The target was the phosphopantetheine-binding protein of Kribbella flavida.

Target sequence: MEHLQQTWPDAFEETVRSLLPAYPAQQPLPPDASFRSVGLDSLGIMTLVMRLQQRFAVRFPPAVVAIANFETPAAAWRTVSAALDDNS

Starting antibody Fv, with heavy and light chains each numbered sequentially: VH: EVQLVQSGPEVKKPGASIKVSCRASGYTFTSHAITWVRQAPGQGLEWMGWIIPRYGTTNSAQKFQGRVTMTTDTSTSTAYMEVRSLRSDDTAVYYCARMSLIFITGSDDAYWGQGTLVTVSS VL: DIVMTQSPLSLPVTLGQPASISCRSSRGILNSDGNNLLNWFQQRPGQSPRRLIHNASNRDSGVPDRFSGSGSRTDFTLKISRVEAEDVGVYYCMQSYAFPITFGQGTKVEIK

Predicted structure:
């Protein structure tokens, strides 16, 4: 239980869920499910990138801004984590 | 038929503001971003900014931050771009365009408005 | 900012002959999905721009097949296999890889 709760911080989860208003609040975000499979289109993924940069005060390198790096909750969190490490 | 129809030409004095409209038809307005580009007389194309109507997400070139505001009205399928504190070097044709941008592969065709000439002179 | 540099800036061409326009970016614009985020636009005199090519080599609908794009990372080329009178205008490359989005200076194509 602690491992799942430590996968990503609440700030990340809140940011993701703000773009998925139809996704049930009681249902966990599946770490490896495609955002597109839960209704987030490419423009939504772009918006997620921008909101994550704002919320975590990071800037992603342009090479990193690609669908594959933000396609699932786990991939997006790994990308944010890497950017936080680079800013530290 | 995808169409982007812009407001008509305007003449402004320095220090004034201009709000250019871009009415979209022939597609679901919230399914694509709107890009704003300008072209000074005899010059090349200059990107101003971009808005995603569904999410209200914007990005603009740093030289315009602080004096450009991009908005949309999804009920009328219209994008707006306002430039405040106009200077004579803001004289240009202003275009809206629907096109895929950053990491979104451009499988959809691009469409451009007819352009709006804004002349800033004292 | 990514600087896009076109050459030549002026290209007089003979009808029926090939033409080639070069565009170079100041850094690589190939993303990790393998997409070269390079676009080509045509602007005929007095008209709005029209996109010809997206993702470096993909022709937009209705664009004649005499137009082709090629290149990768930093070096890109637009080719017209046989120039027609309607091809007169200014051609721009544009990168959509990183904000701010930037255009090349333009290449003016004229019939000589």

All structures and binding changes here are computational predictions, not measurements.

The first candidate carried heavy R54I, replacing a CDR-H2 arginine that formed a salt bridge with target D41. When this edit went into the binder, predicted affinity fell sharply. No reliable bound structure emerged, plausibly because isoleucine has no charge to pair with the aspartate. The starting design remained the parent sequence.

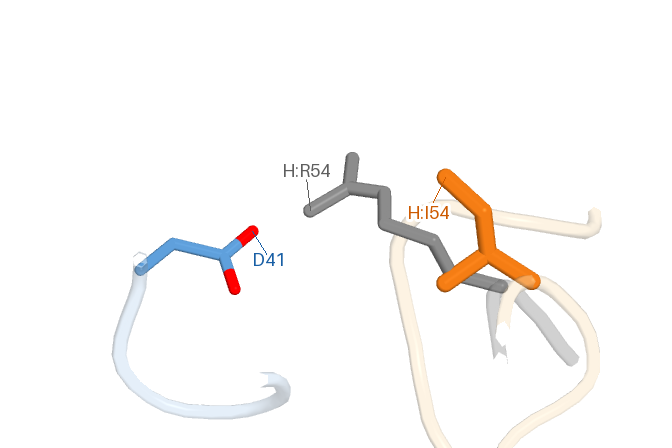
Heavy R54I is shown near target D41, with the old side chain gray, the new one orange and the target residue blue. These views use one predicted model apiece and draw its polar contacts as dashes; a bond that most other predictions lack is treated as absent in the text.

Light N31L changed a CDR-L1 asparagine that rested against target A66. The computed call was that binding went down, and the edit was dropped. Leucine made no lasting contact, light D33 lost its packing against target A66 and its hydrogen bond to the target I67 backbone, and heavy Y55 lost its hydrogen bond to target D41. The asparagine may have helped position its loop.

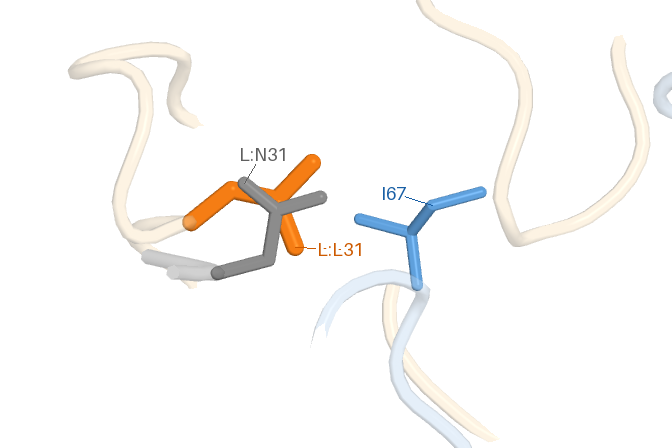
Light N31L is shown with target I67, the old binder laid onto the new pose.

Next came heavy I52L, at a CDR-H2 residue nestled against target L43 and M46. It badly hurt predicted binding relative to the parent sequence, and the binder could not be placed with confidence. Leucine matches isoleucine in size but branches farther from the backbone, so this site probably needed a particular shape as well as hydrophobicity.

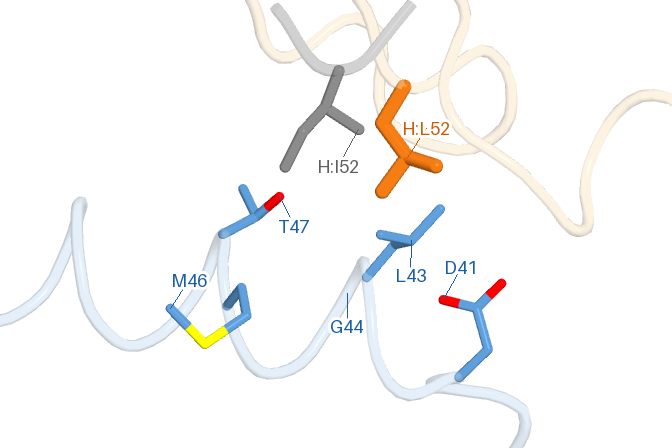
Heavy I52L is shown among target D41, L43, G44, M46 and T47.

In heavy A33E + heavy A110D + light R27S, the old heavy A33 in CDR-H1 grazed target L43, while the CDR-H3 and CDR-L1 sites had no stable target contact. Engineered into the parent sequence, these edits tightened modelled binding, and all were carried forward. The new residues added no contacts themselves, but heavy I102 now packed against target L43, and heavy F103 against target S42. CDR-H3 may have settled closer to the target, though no single edit could be credited.

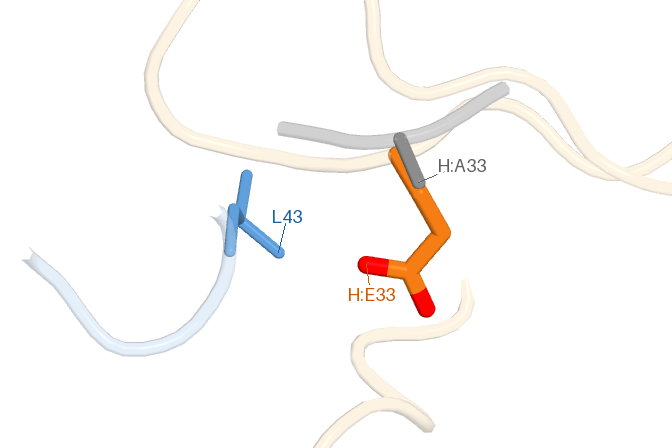
Heavy A33E is shown beside target L43.

Heavy I102P replaced the CDR-H3 isoleucine that now lay against target L43 and M46. With proline in the binder, predicted affinity fell, and the parent sequence stood. Proline only brushed target M46, and heavy I104 took over from heavy F103 against target S42. Lost hydrophobic packing and a more constrained backbone probably both contributed.

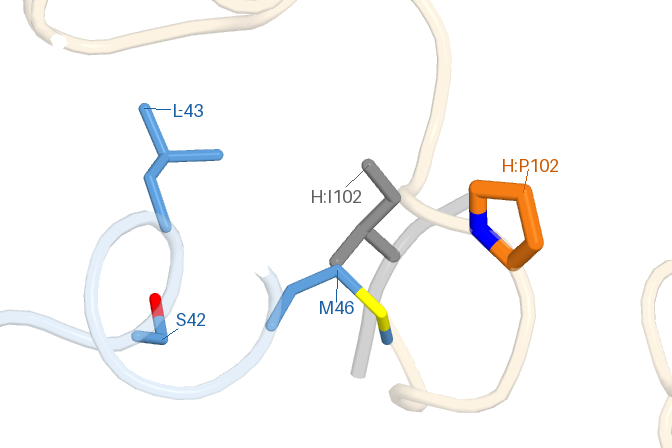
Heavy I102P is shown with target S42, L43 and M46.

Heavy Y55S altered a CDR-H2 tyrosine that covered target L19, L43, G44 and T47 and hydrogen-bonded to target D41. The prediction put binding far below that of the parent sequence, with no dependable pose. Serine keeps a hydroxyl, but was probably too short to deliver it to the same place or replace the ring's packing.

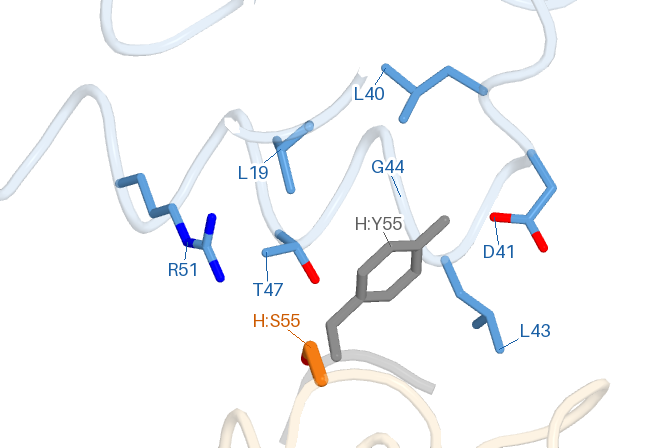
Heavy Y55S, laid onto the earlier pose, is shown with target residues including L19, D41, L43 and T47.

Another candidate combined heavy Y55F + heavy F103V + light N31R. Besides that same tyrosine, it changed the CDR-H3 phenylalanine lying against target S42, I45, M46, V65, A66 and I67, and an asparagine that now skimmed target A63, V65 and A66. The combination greatly hurt predicted binding and was discarded. No trustworthy complex was obtained. Removing the hydroxyl, shrinking the phenylalanine or adding a long charged side chain could each have been responsible.

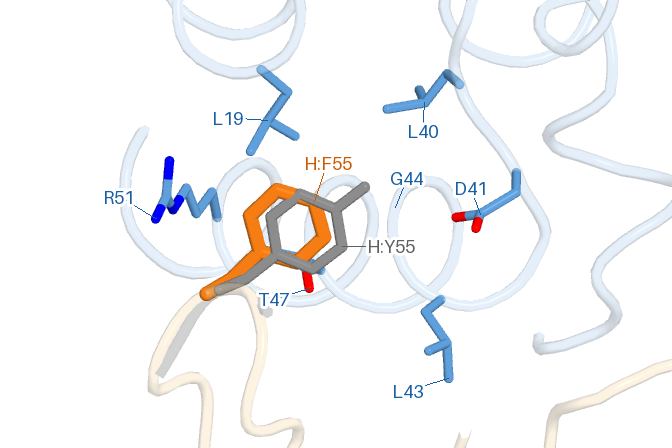
Heavy Y55F is shown with target residues including L19, D41, L43 and T47.

Heavy I104A trimmed a CDR-H3 residue that had no persistent contact with the target. Built into the parent sequence, it tightened predicted binding and was kept. Alanine made no stable contact either, so the contacts did not explain the gain. A smaller side chain may have eased the fit of the loop carrying heavy I102 and F103.

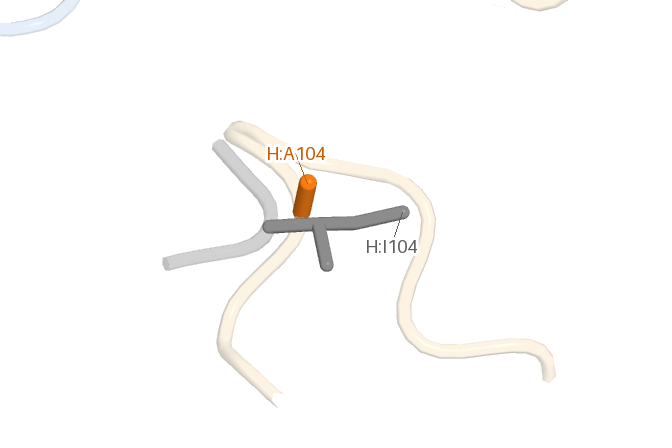
Heavy I104A is shown with no target residue close enough to draw.

Light A98Y enlarged a CDR-L3 alanine that sat against target P62. When tyrosine went in, expected affinity fell, and the edit was left behind. Yet the tyrosine kept that packing and added a hydrogen bond to target R59. Accommodating the ring, or stripping water from the polar groups, may have cost more than the new bond returned.

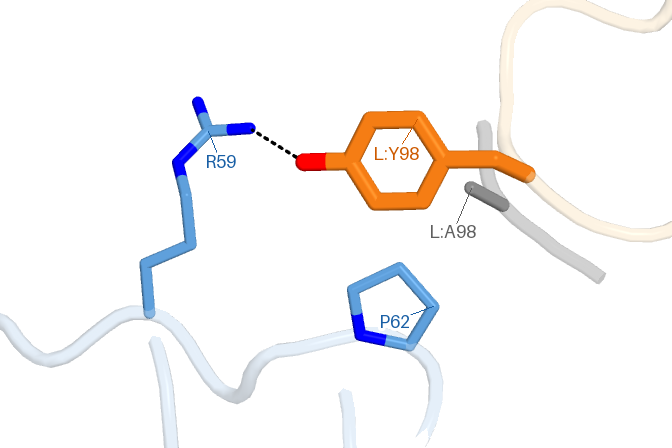
Light A98Y is shown with target R59 and P62.

Heavy I52V + heavy Y55F + heavy T58Q all lay in CDR-H2. The isoleucine had packed against target L43 and M46, the tyrosine had bonded to target D41 and covered the adjacent patch, and the threonine had grazed target M50. The computed call was that binding went steeply down, leaving the parent sequence unchanged. The bound arrangement was uncertain. Loss of the isoleucine's extra carbon or the tyrosine's hydroxyl might have mattered, but the edits were not tested separately.

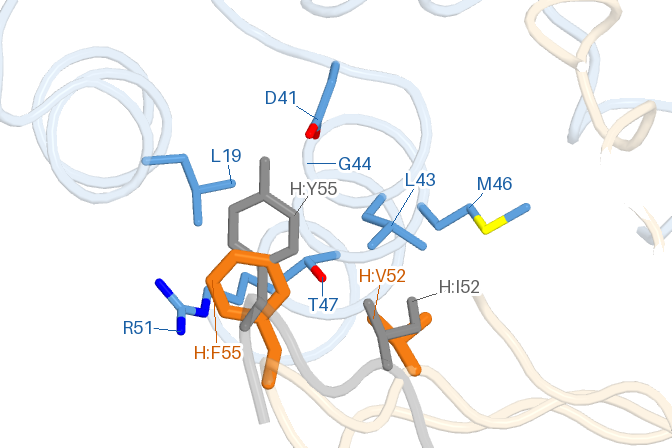
Heavy Y55F and heavy I52V are shown with target residues including D41, L43, M46 and T47.

Then came heavy T58S + heavy I102V + heavy F103L. The threonine lay just within reach of target M50, while the CDR-H3 pair packed around target M46, the phenylalanine extending to target V65, A66 and I67. Together the edits severely hurt modelled binding and were not retained. No reliable pose was found. Each looked conservative, but all reduced side-chain size and may have left the hydrophobic interface underfilled.

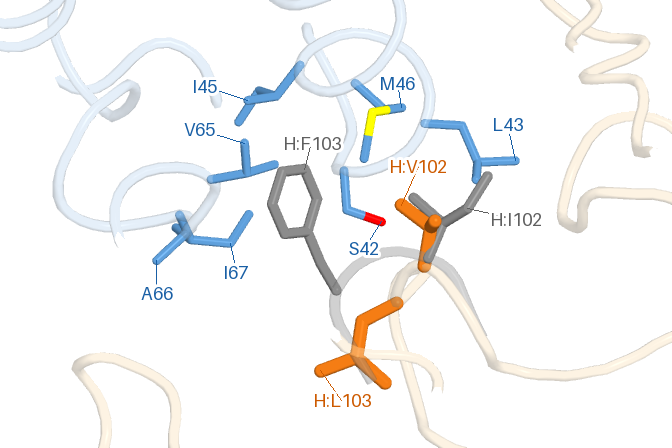
Heavy F103L and heavy I102V, laid onto the earlier pose, are shown with target residues including L43, I45, M46 and I67.

Heavy Y55V returned to the tyrosine spanning target L19, D41, L43, G44 and T47. Introduced into the parent sequence, it greatly loosened predicted binding and was dropped. The binder had no well-defined placement. Since neither serine's hydroxyl nor valine's hydrophobicity had sufficed, the site probably needed tyrosine's reach and broad ring, perhaps along with its hydrogen bond.

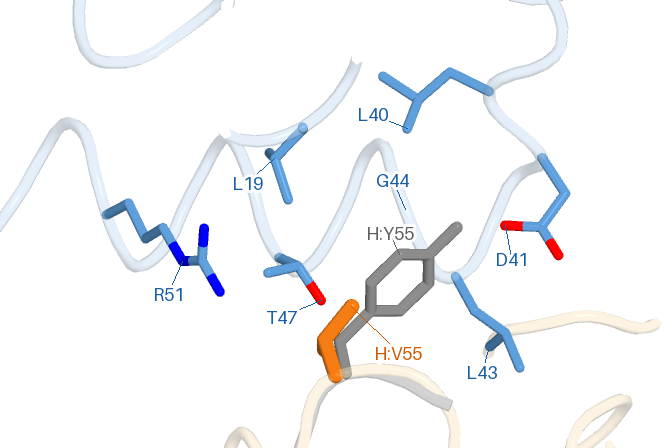
Heavy Y55V, laid onto the earlier pose, is shown with target residues including L19, D41, G44 and T47.

Light I101Y changed a CDR-L3 isoleucine with no lasting target contact. When this edit entered the binder, predicted affinity rose, and the candidate became the parent sequence. Tyrosine did not steadily engage the target either, leaving the gain unexplained by contacts. It might have supported neighbouring loops or the pairing of the heavy and light chains.

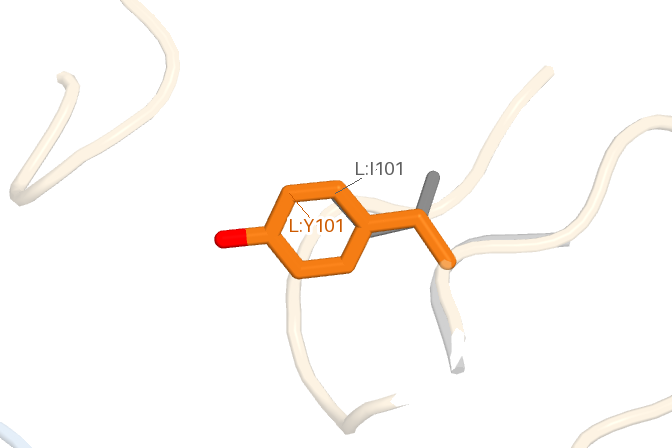
Light I101Y is shown with no target residue near enough to draw.

Heavy R54L revisited the arginine paired with target D41. The prediction had binding far down from the parent sequence, with no convincing pose. Leucine, like isoleucine, cannot form a salt bridge, which suggested that hydrophobic bulk was no substitute for charge here.

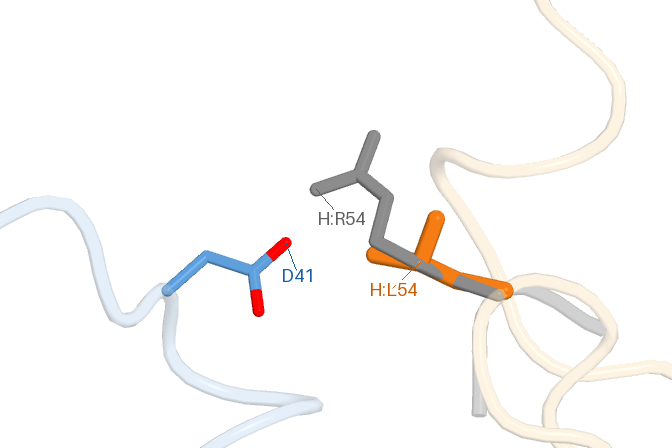
Heavy R54L, laid onto the earlier pose, is shown with target D41.

In heavy T30R + heavy F103Y + light S32I, the old CDR-H1 threonine brushed target L43, and the phenylalanine occupied the patch around target I45, M46 and I67. The CDR-L1 serine hydrogen-bonded to target N69 and the target A63 backbone. These edits badly hurt predicted binding, and the parent sequence stayed. Arginine found no stable partner, while tyrosine kept the phenylalanine's contacts. Isoleucine packed against target A66 but lost the serine's hydrogen bonds. Light D33 also lost its packing against target A66 and its bond to the target I67 backbone, and light Y97 no longer packed against target A63. This pointed toward disruption of CDR-L1, although no edit was isolated.

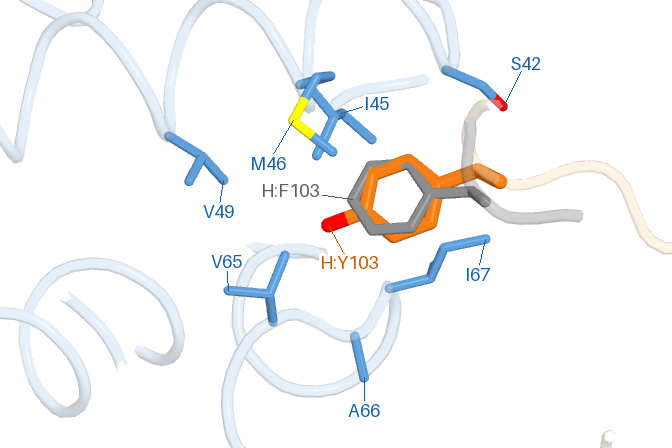
Heavy F103Y is shown with target S42, I45, M46, V49, V65, A66 and I67.

The best design carried heavy A33E + heavy I104A + heavy A110D + light R27S + light I101Y. It was predicted to bind far better than the starting design, with a confidently modelled interface.

Final sequence: VH: EVQLVQSGPEVKKPGASIKVSCRASGYTFTSHEITWVRQAPGQGLEWMGWIIPRYGTTNSAQKFQGRVTMTTDTSTSTAYMEVRSLRSDDTAVYYCARMSLIFATGSDDDYWGQGTLVTVSS VL: DIVMTQSPLSLPVTLGQPASISCRSSSGILNSDGNNLLNWFQQRPGQSPRRLIHNASNRDSGVPDRFSGSGSRTDFTLKISRVEAEDVGVYYCMQSYAFPYTFGQGTKVEIK

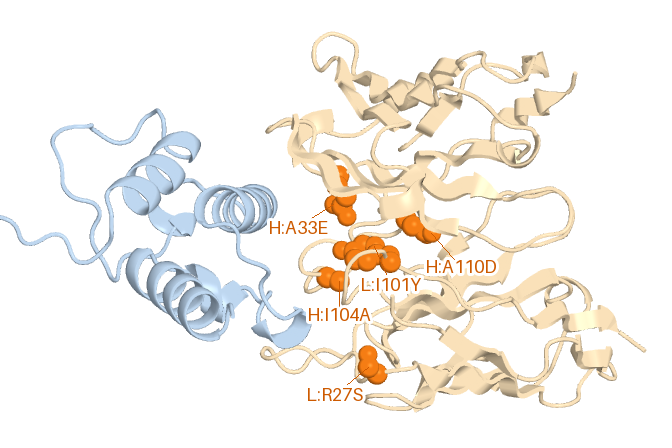
The final complex is shown with the target pale blue, the binder pale orange and the side chains changed from the start as orange spheres.

Against this target, the predictions favored a closely fitted hydrophobic centre with polar anchors. In CDR-H2, that meant positively charged heavy R54 at target D41, the ring and hydroxyl of heavy Y55 beside it, and beta-branched heavy I52 against target L43 and M46. In CDR-H3, they favored hydrophobic heavy I102 and a large aromatic at heavy position 103, though the latter was only edited in combinations. Heavy W50, T57 and N59 added contacts around target M46, T47 and M50 but were never varied.

On the light chain, the predictions favored keeping small polar N31, S32 and D33 near the target stretch from A63 to N69, with light Y97 and a compact light A98 against target P62. They disfavored removing the salt bridge, shrinking or reshaping the central side chains, and making that part of CDR-L1 hydrophobic. The predicted gains came from preserving the main contact residues and editing positions that touched the target little or not at all.